Interviewer: What is the target?

Designer: A (2Fe-2S) ferredoxin domain-containing protein from Bellilinea caldifistulae, possibly just one domain of it. The site spans helix, strand and loop residues.

Interviewer: The target sequence is MDTPKTVLHVCMGSACHQAGVFEILPVLQSLIEEYGLQDRLELKGAFCLGTCARAIVLKFDEDSILDINRRNVREKFIREVLSKVGVAES

The starting minibinder, 90 residues long, is NPPSEAAFSPEVRRLIREIVRLLREDGVSERDVRRVRRAVRRAVRKVKNGEDPYDVLFRAYLALYRILRRPAPRAVADALYAAIREAANQ

Structure prediction before any mutation:
Amino acid sequence: MDTPKTVLHVCMGSACHQAGVFEILPVLQSLIEEYGLQDRLELKGAFCLGTCARAIVLKFDEDSILDINRRNVREKFIREVLSKVGVAES
Amino acid sequence: NPPSEAAFSPEVRRLIREIVRLLREDGVSERDVRRVRRAVRRAVRKVKNGEDPYDVLFRAYLALYRILRRPAPRAVADALYAAIREAANQ
């Protein structure tokens, strides 16, 4: 019942900034609201969480989600994030 | 800007002026320009007060999105990025 929030870190380093991370932040926030994850998932900015050669990068526990851009952020969020936070079936 | 205004460095003050100029060139209303200016100054103060500059930058991009109702233009995002990095070096 009292599961702590999982943190999805968004790389705010220079490579991810150059790749346009500021454009995908509102999309990520909107996806959290769309799937009702406000009590289970938190977004935080962080410095480079791994190799920034694969910008834009998110980190979720031990996993990195690479090569994010405006066109794929929704699909990668569903495939890589939503599946792991354990959406309660209702 | 007054010299006592949060003791912002000359470069930070220049970058804030650049953000204001760029928004005006983009046709942003004076009301929203003032709101962005306040948000950027708040972000700089948070960094100077010891908050994590990468998380502050993340939150600042979202604040600008909410004010402008769209992602900040790239030149504005670049200036904000630079201002936060400069504030972190003080």

How do they meet?

Designer: Binder helices 3 and 4 cover the target's Met12, His17, Phe22 and Leu25, and the strand around Gly45. All structures and outcomes here are predictions, untested by experiment.

Interviewer: In helix 4, binder Asp78 hydrogen-bonds to target His17. Does Asp78Lys cost us binding?

Designer: Yes, predicted binding falls. Lysine only grazes His17, and probably cannot replace aspartate as a hydrogen-bond acceptor.

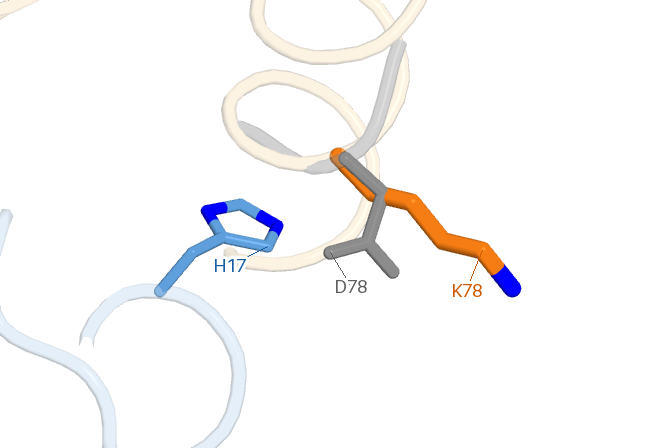
Asp78Lys beside target His17, with old side chains gray, new ones orange and target residues blue. Dashes in these pictures mark polar contacts in a single prediction; the description keeps to bonds found in a majority of the models.

Interviewer: Ala77, next door, touches target Phe22. With Ala77Ile + Asp78Ser, is the binder less sticky?

Designer: Yes, far less in the model, which finds no reliable arrangement for the complex. Crowding at Phe22 or losing the aspartate could be responsible.

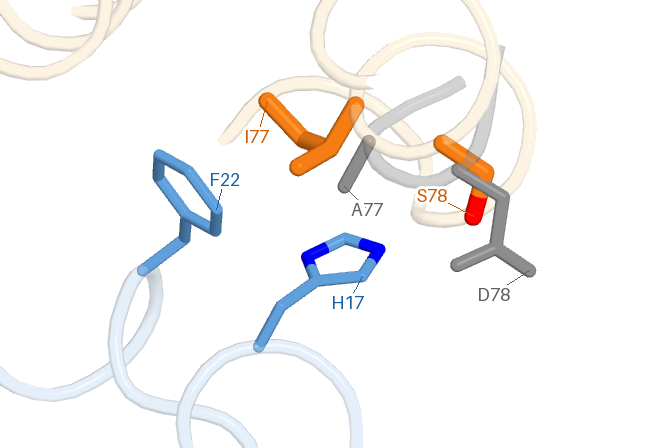
Ala77Ile + Asp78Ser with target His17 and Phe22.

Interviewer: Phe58, in helix 3, lies against target Met12, Leu25 and Leu43 through Gly45. Does Phe58Gln + Ala77Thr reduce affinity?

Designer: Yes, predicted affinity drops. Gln58 loses Lys44, while Thr77 still meets Phe22. Salt bridges form elsewhere, though binder Arg59 nears the like-charged target Lys44. Polar glutamine may suit this greasy patch poorly, but neither substitution is isolated.

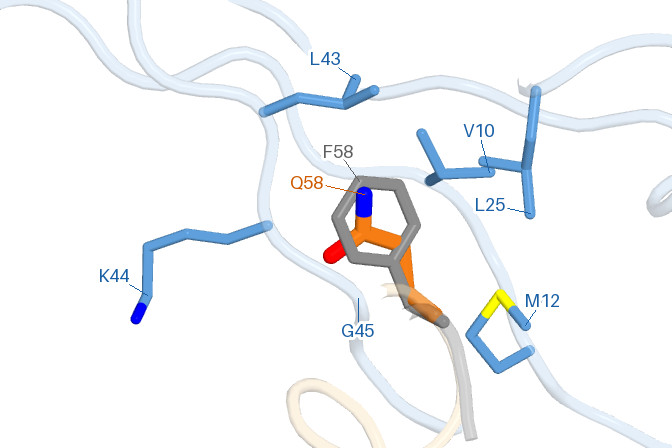
Phe58Gln with target Met12, Leu25 and Leu43 through Gly45.

Interviewer: Does Ala77Lys alone, at the Phe22 contact, cost binding?

Designer: Yes, the predicted loss is large, with no dependable placement of the binder. A long, charged side chain probably fits badly where a methyl group sat.

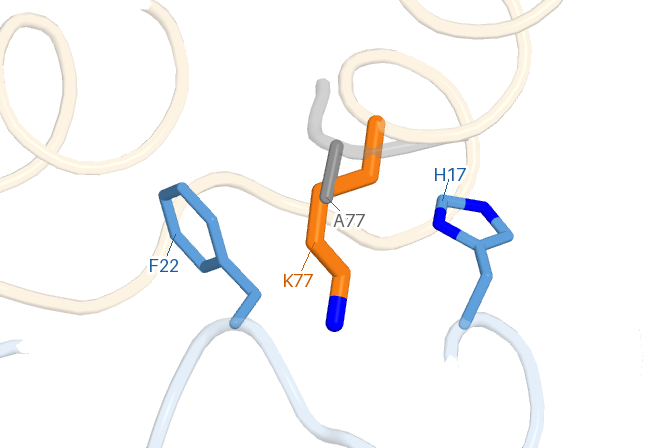
Ala77Lys with target His17 and Phe22.

Interviewer: Asp55, in helix 3, hydrogen-bonds to the target's Gly45 backbone, beside Phe58's patch. Is Asp55Gln + Phe58Trp less sticky?

Designer: Yes, much less, by prediction. Both keep their partners, so contacts don't explain it. Tryptophan may be too bulky, or the lost charge may matter.

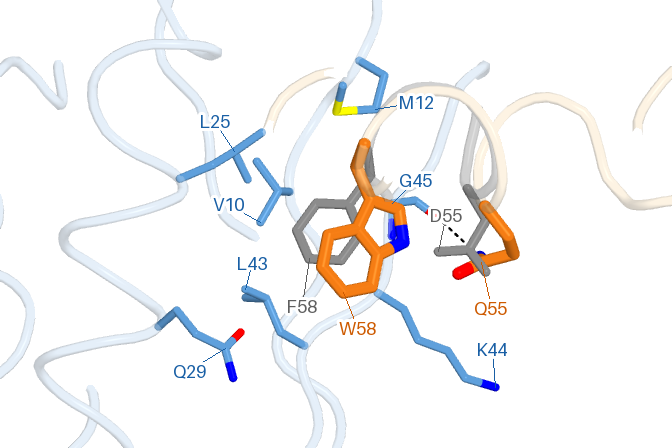
Asp55Gln + Phe58Trp with target Met12, Leu25 and Leu43 through Gly45.

Interviewer: Tyr61, in helix 3, touches target Met12, Phe22 and Leu25 and hydrogen-bonds to His17. Loop residue Ala72 brushes Phe22. Does Tyr61Pro + Ala72Gly reduce affinity?

Designer: Yes, computed affinity decreases. Pro61 loses Met12 and His17, Gly72 makes no lasting contact, and binder Asp55 loses its hydrogen bond. Proline likely strains the helix and covers less surface.

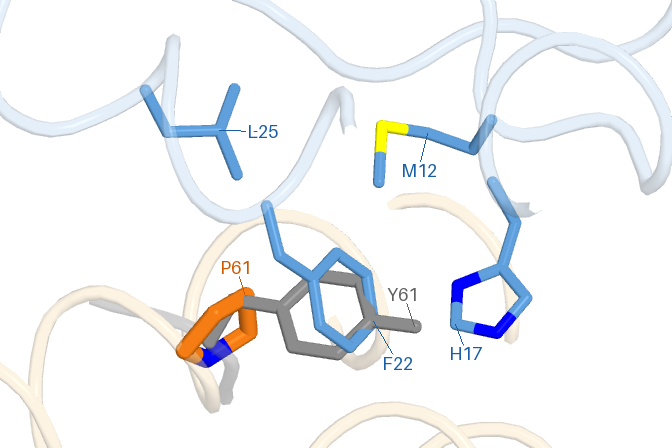
Tyr61Pro with target Met12, His17, Phe22 and Leu25.

Interviewer: Ala82 and Arg85, in helix 4, have no stable target contact. Does Ala82Asp + Arg85Met cost anything?

Designer: No, it gains predicted binding and becomes the best design so far. Neither new residue engages the target, so contacts don't explain the gain.

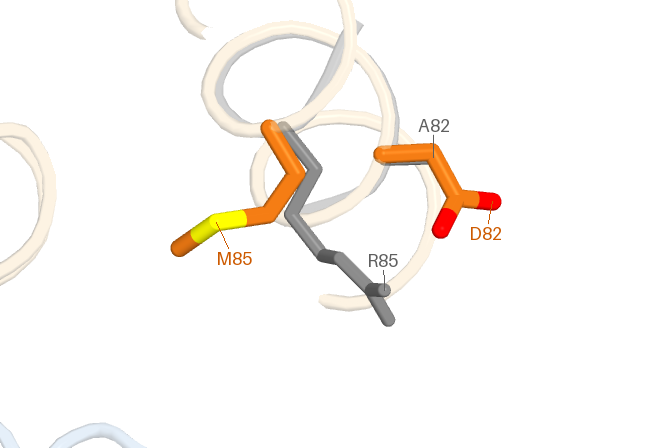
Ala82Asp + Arg85Met, with no target residue close enough to draw.

Interviewer: On that design, Phe58 also reaches target Val10, while Ala79 in helix 4 has no lasting contact. Is Phe58Met + Ala79Val less sticky?

Designer: No, it is modelled as stickier, and we carry both forward. Met58 keeps all the ring's partners, and Val79 stays off the target. Flexible methionine may fit the patch better, though valine could contribute indirectly.

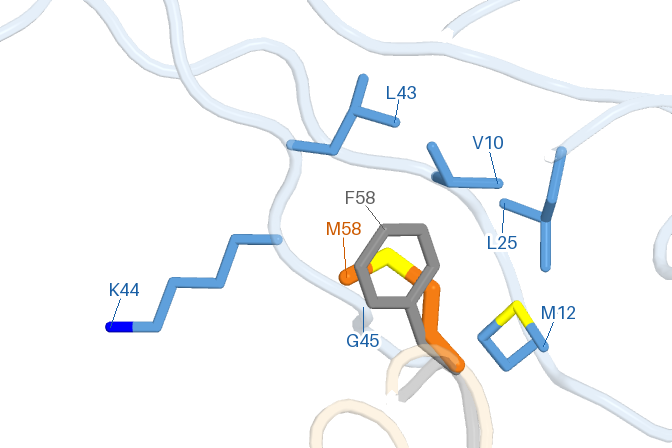
Phe58Met with target Val10, Met12, Leu25 and Leu43 through Gly45.

Interviewer: Leu62, in helix 3, touches target Leu25, and loop residue Pro71 touches Glu23. Does Leu62Asp + Pro71Phe reduce affinity?

Designer: Yes, sharply, in the prediction. Asp62 trades Leu25 for a hydrogen bond to target Gln29, and Phe71 adds Pro26. Lost hydrophobic contact or a looser loop may outweigh those additions.

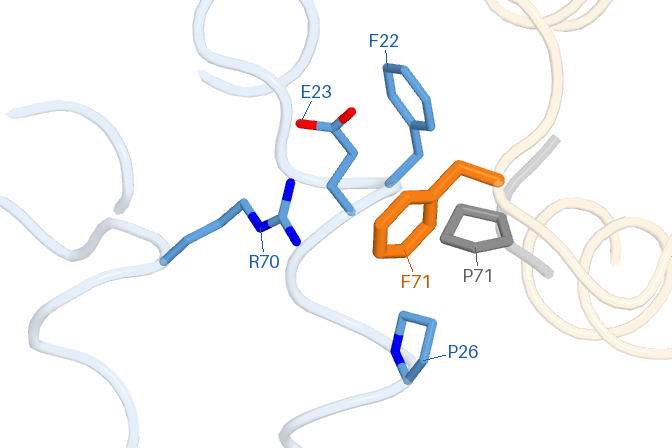
Pro71Phe with target Phe22, Glu23 and Pro26.

Interviewer: Tyr65, in helix 3, rests on target Pro26, and Asp78 holds His17. Does Tyr65Trp + Asp78Pro cost binding?

Designer: Yes, a great deal is predicted to go. Trp65 adds target Gln29, but Pro78 touches His17 without a hydrogen bond. Binder Arg74 and Tyr81 also lose their bonds to the target backbone, suggesting that proline disturbs helix 4.

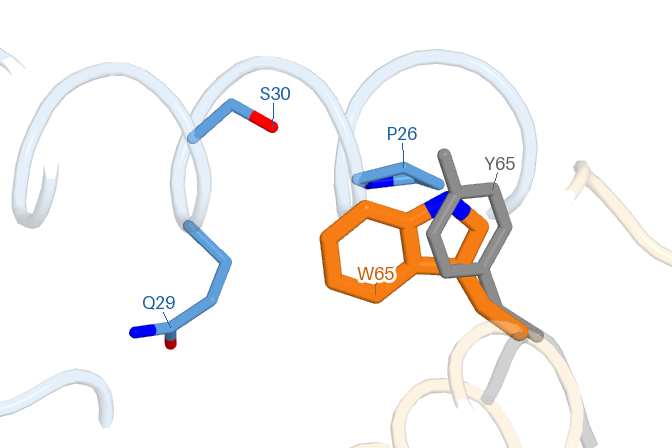
Tyr65Trp with target Pro26, Gln29 and Ser30.

Interviewer: Back to Tyr61, bonded to target His17, and Ala72, skimming Phe22. Is Tyr61Trp + Ala72Glu less sticky?

Designer: Yes, in the model. Trp61 keeps the same neighbours without the hydrogen bond, and Glu72 leans on Phe22. Binder Tyr81 loses target Ser14, so the extra bulk may displace helix 4.

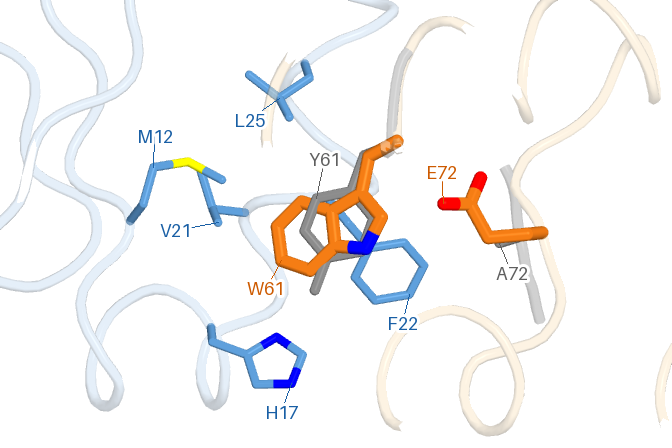
Tyr61Trp + Ala72Glu with target Met12, His17, Phe22 and Leu25.

Interviewer: Met58 covers the target patch that includes Val10 and Leu25. Does Met58Tyr reduce affinity?

Designer: Yes, expected affinity falls. Tyrosine gains a hydrogen bond to target Gln29 but loses Val10. A rigid, polar-tipped ring seems to fit less well than methionine.

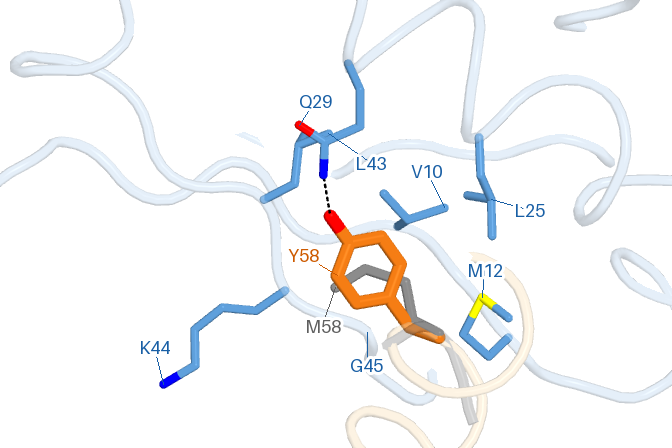
Met58Tyr with target Val10, Met12, Leu25 and Gln29.

Interviewer: Tyr65 meets target Pro26, and Ala77 meets Phe22. Does Tyr65Phe + Ala77Lys cost binding?

Designer: Yes, heavily, by prediction. Both contacts persist, but binder Arg74 loses target Gln18 and Phe22. Lysine is the likelier cause, given its earlier effect alone.

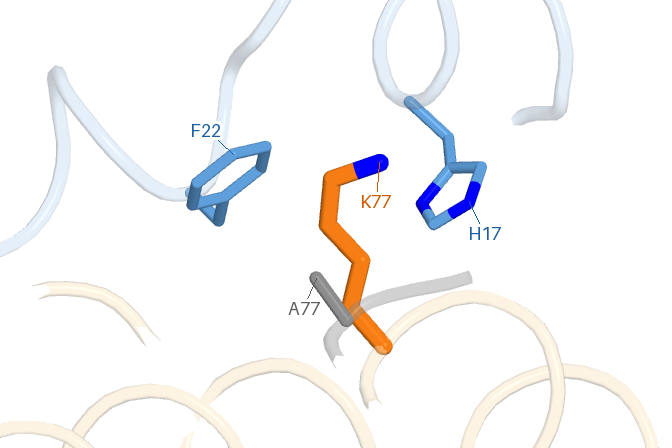
Ala77Lys with target His17 and Phe22.

Interviewer: Tyr61Phe removes the hydroxyl from the ring bonded to target His17. Is the binder less sticky?

Designer: No, it is predicted to be stickier, making this the best design so far. Phe61 nestles against Met12, His17, Phe22 and Leu25. In these largely nonpolar surroundings, the hydrogen bond may not have repaid the cost of burying a hydroxyl.

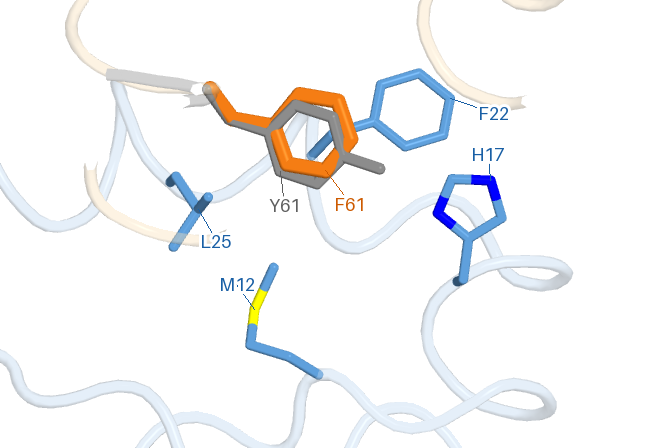
Tyr61Phe with target Met12, His17, Phe22 and Leu25.

Interviewer: Asp55 bonds to the target's Gly45 backbone. Arg74, in helix 4, bonds to the Gln18 backbone and touches Phe22. Does Asp55Trp + Arg74Ile reduce affinity?

Designer: Yes, computed affinity plunges. Trp55 shifts to target Lys44, Ile74 keeps only Phe22, and binder Met58 loses Val10. The vanished backbone hydrogen bonds probably helped position the helices.

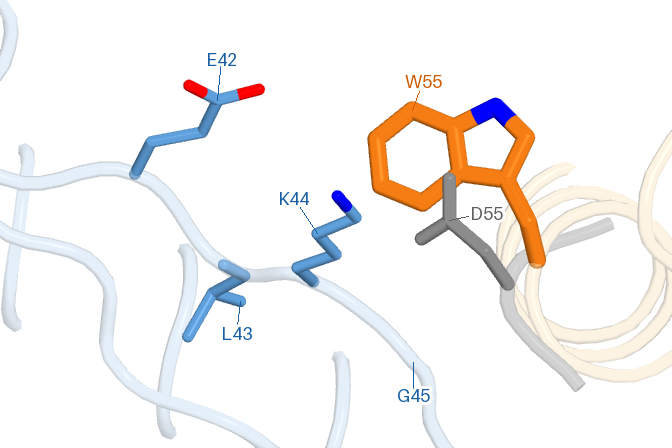
Asp55Trp with target Glu42 through Gly45.

Interviewer: Tyr54, in helix 3, touches target Met12, Ala46 and Phe47. Tyr81, in helix 4, touches Ser14 and His17, bonding to the Ser14 backbone. Does Tyr54Phe + Tyr81Arg cost anything?

Designer: No, predicted binding roughly holds, though we keep the tyrosines. Phe54 retains its partners, while Arg81 keeps Ser14 and His17 and bonds to the Met12 backbone instead. Each may preserve its predecessor's role.

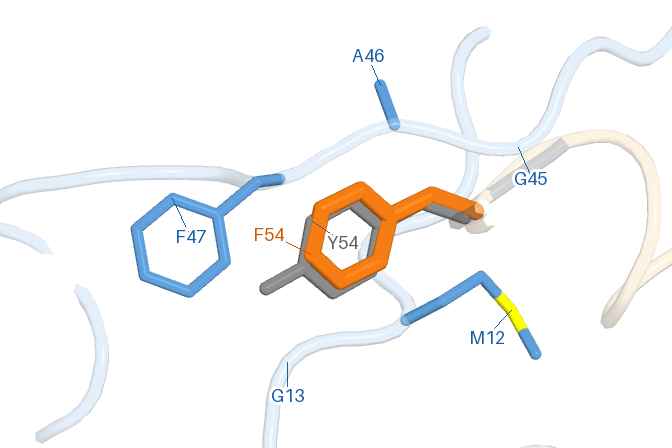
Tyr54Phe with target Met12, Ala46 and Phe47.

Interviewer: Met58 and Phe61 share target Met12 and Leu25. Is Met58Val + Phe61Tyr less sticky?

Designer: Yes, according to the model. Val58 loses Val10 and Leu43 through Gly45, apparently being too short. Tyr61 loses His17 and undoes an earlier gain, so both may contribute.

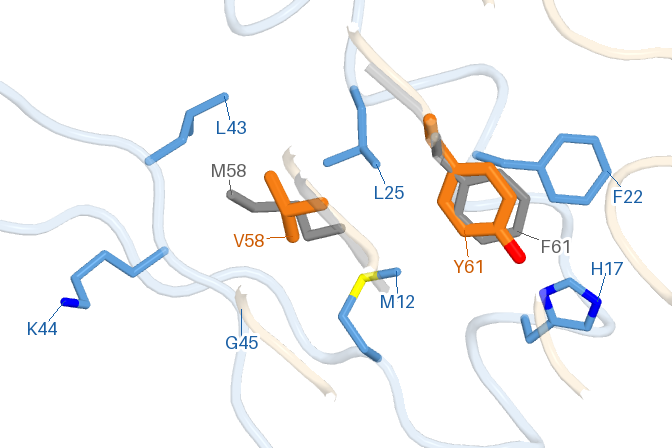
Met58Val + Phe61Tyr with target Met12, His17, Phe22, Leu25 and Leu43.

Interviewer: Ala77 touches target Phe22, and Tyr81 bonds to Ser14. Does Ala77Pro + Tyr81Phe reduce affinity?

Designer: Yes, predicted affinity declines. Both keep their neighbours, but Phe81 cannot make the hydrogen bond, and binder Pro71 loses target Glu23. The missing bond or proline's strain on the helix could explain it.

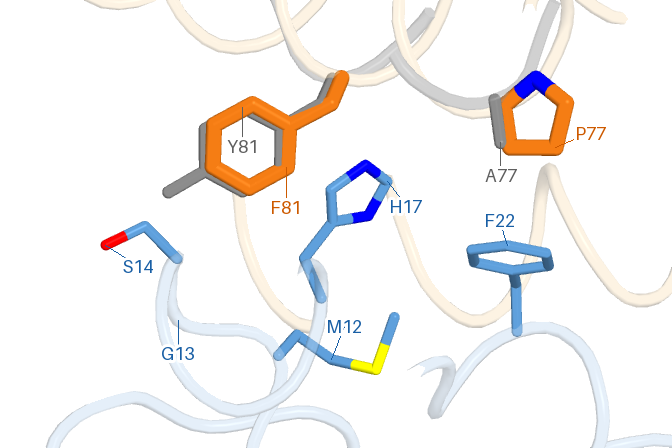
Ala77Pro + Tyr81Phe with target Ser14, His17 and Phe22.

Interviewer: Which design comes out best overall?

Designer: The one carrying Phe58Met + Tyr61Phe + Ala79Val + Ala82Asp + Arg85Met. It is predicted to bind far better than the start, with a confidently modelled interface.

Its sequence is NPPSEAAFSPEVRRLIREIVRLLREDGVSERDVRRVRRAVRRAVRKVKNGEDPYDVLMRAFLALYRILRRPAPRAVADVLYDAIMEAANQ

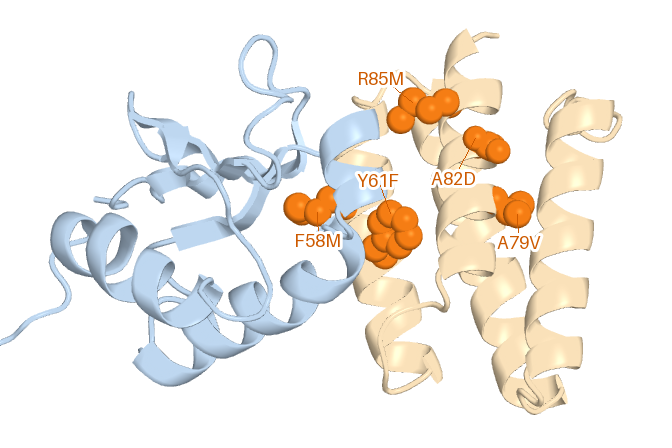
The final complex, target pale blue and binder pale orange, with side chains that differ from the start as orange spheres.

Interviewer: What does this target want from a binder?

Designer: The predictions favor a hydrophobic centre on helix 3: flexible methionine at 58, spanning the target's Val10, Met12, Leu25 and strand, and phenylalanine at 61, beside His17 and Phe22. Binder Tyr54, Leu57, Leu62 and Tyr65 extend that surface, though phenylalanine seems acceptable at 54.

Around it, they favor small alanine at 77 against target Phe22, and aspartate at 78 facing His17. Binder Asp55, Arg74 and a hydrogen-bond donor at 81 engage the target backbone, although these positions changed only in pairs.

The predictions argue against larger or charged side chains at 77, bulky, short or polar ones at 58, and prolines within the contacting helices. Extra contacts alone are no guide, since several designs gain them while losing predicted affinity.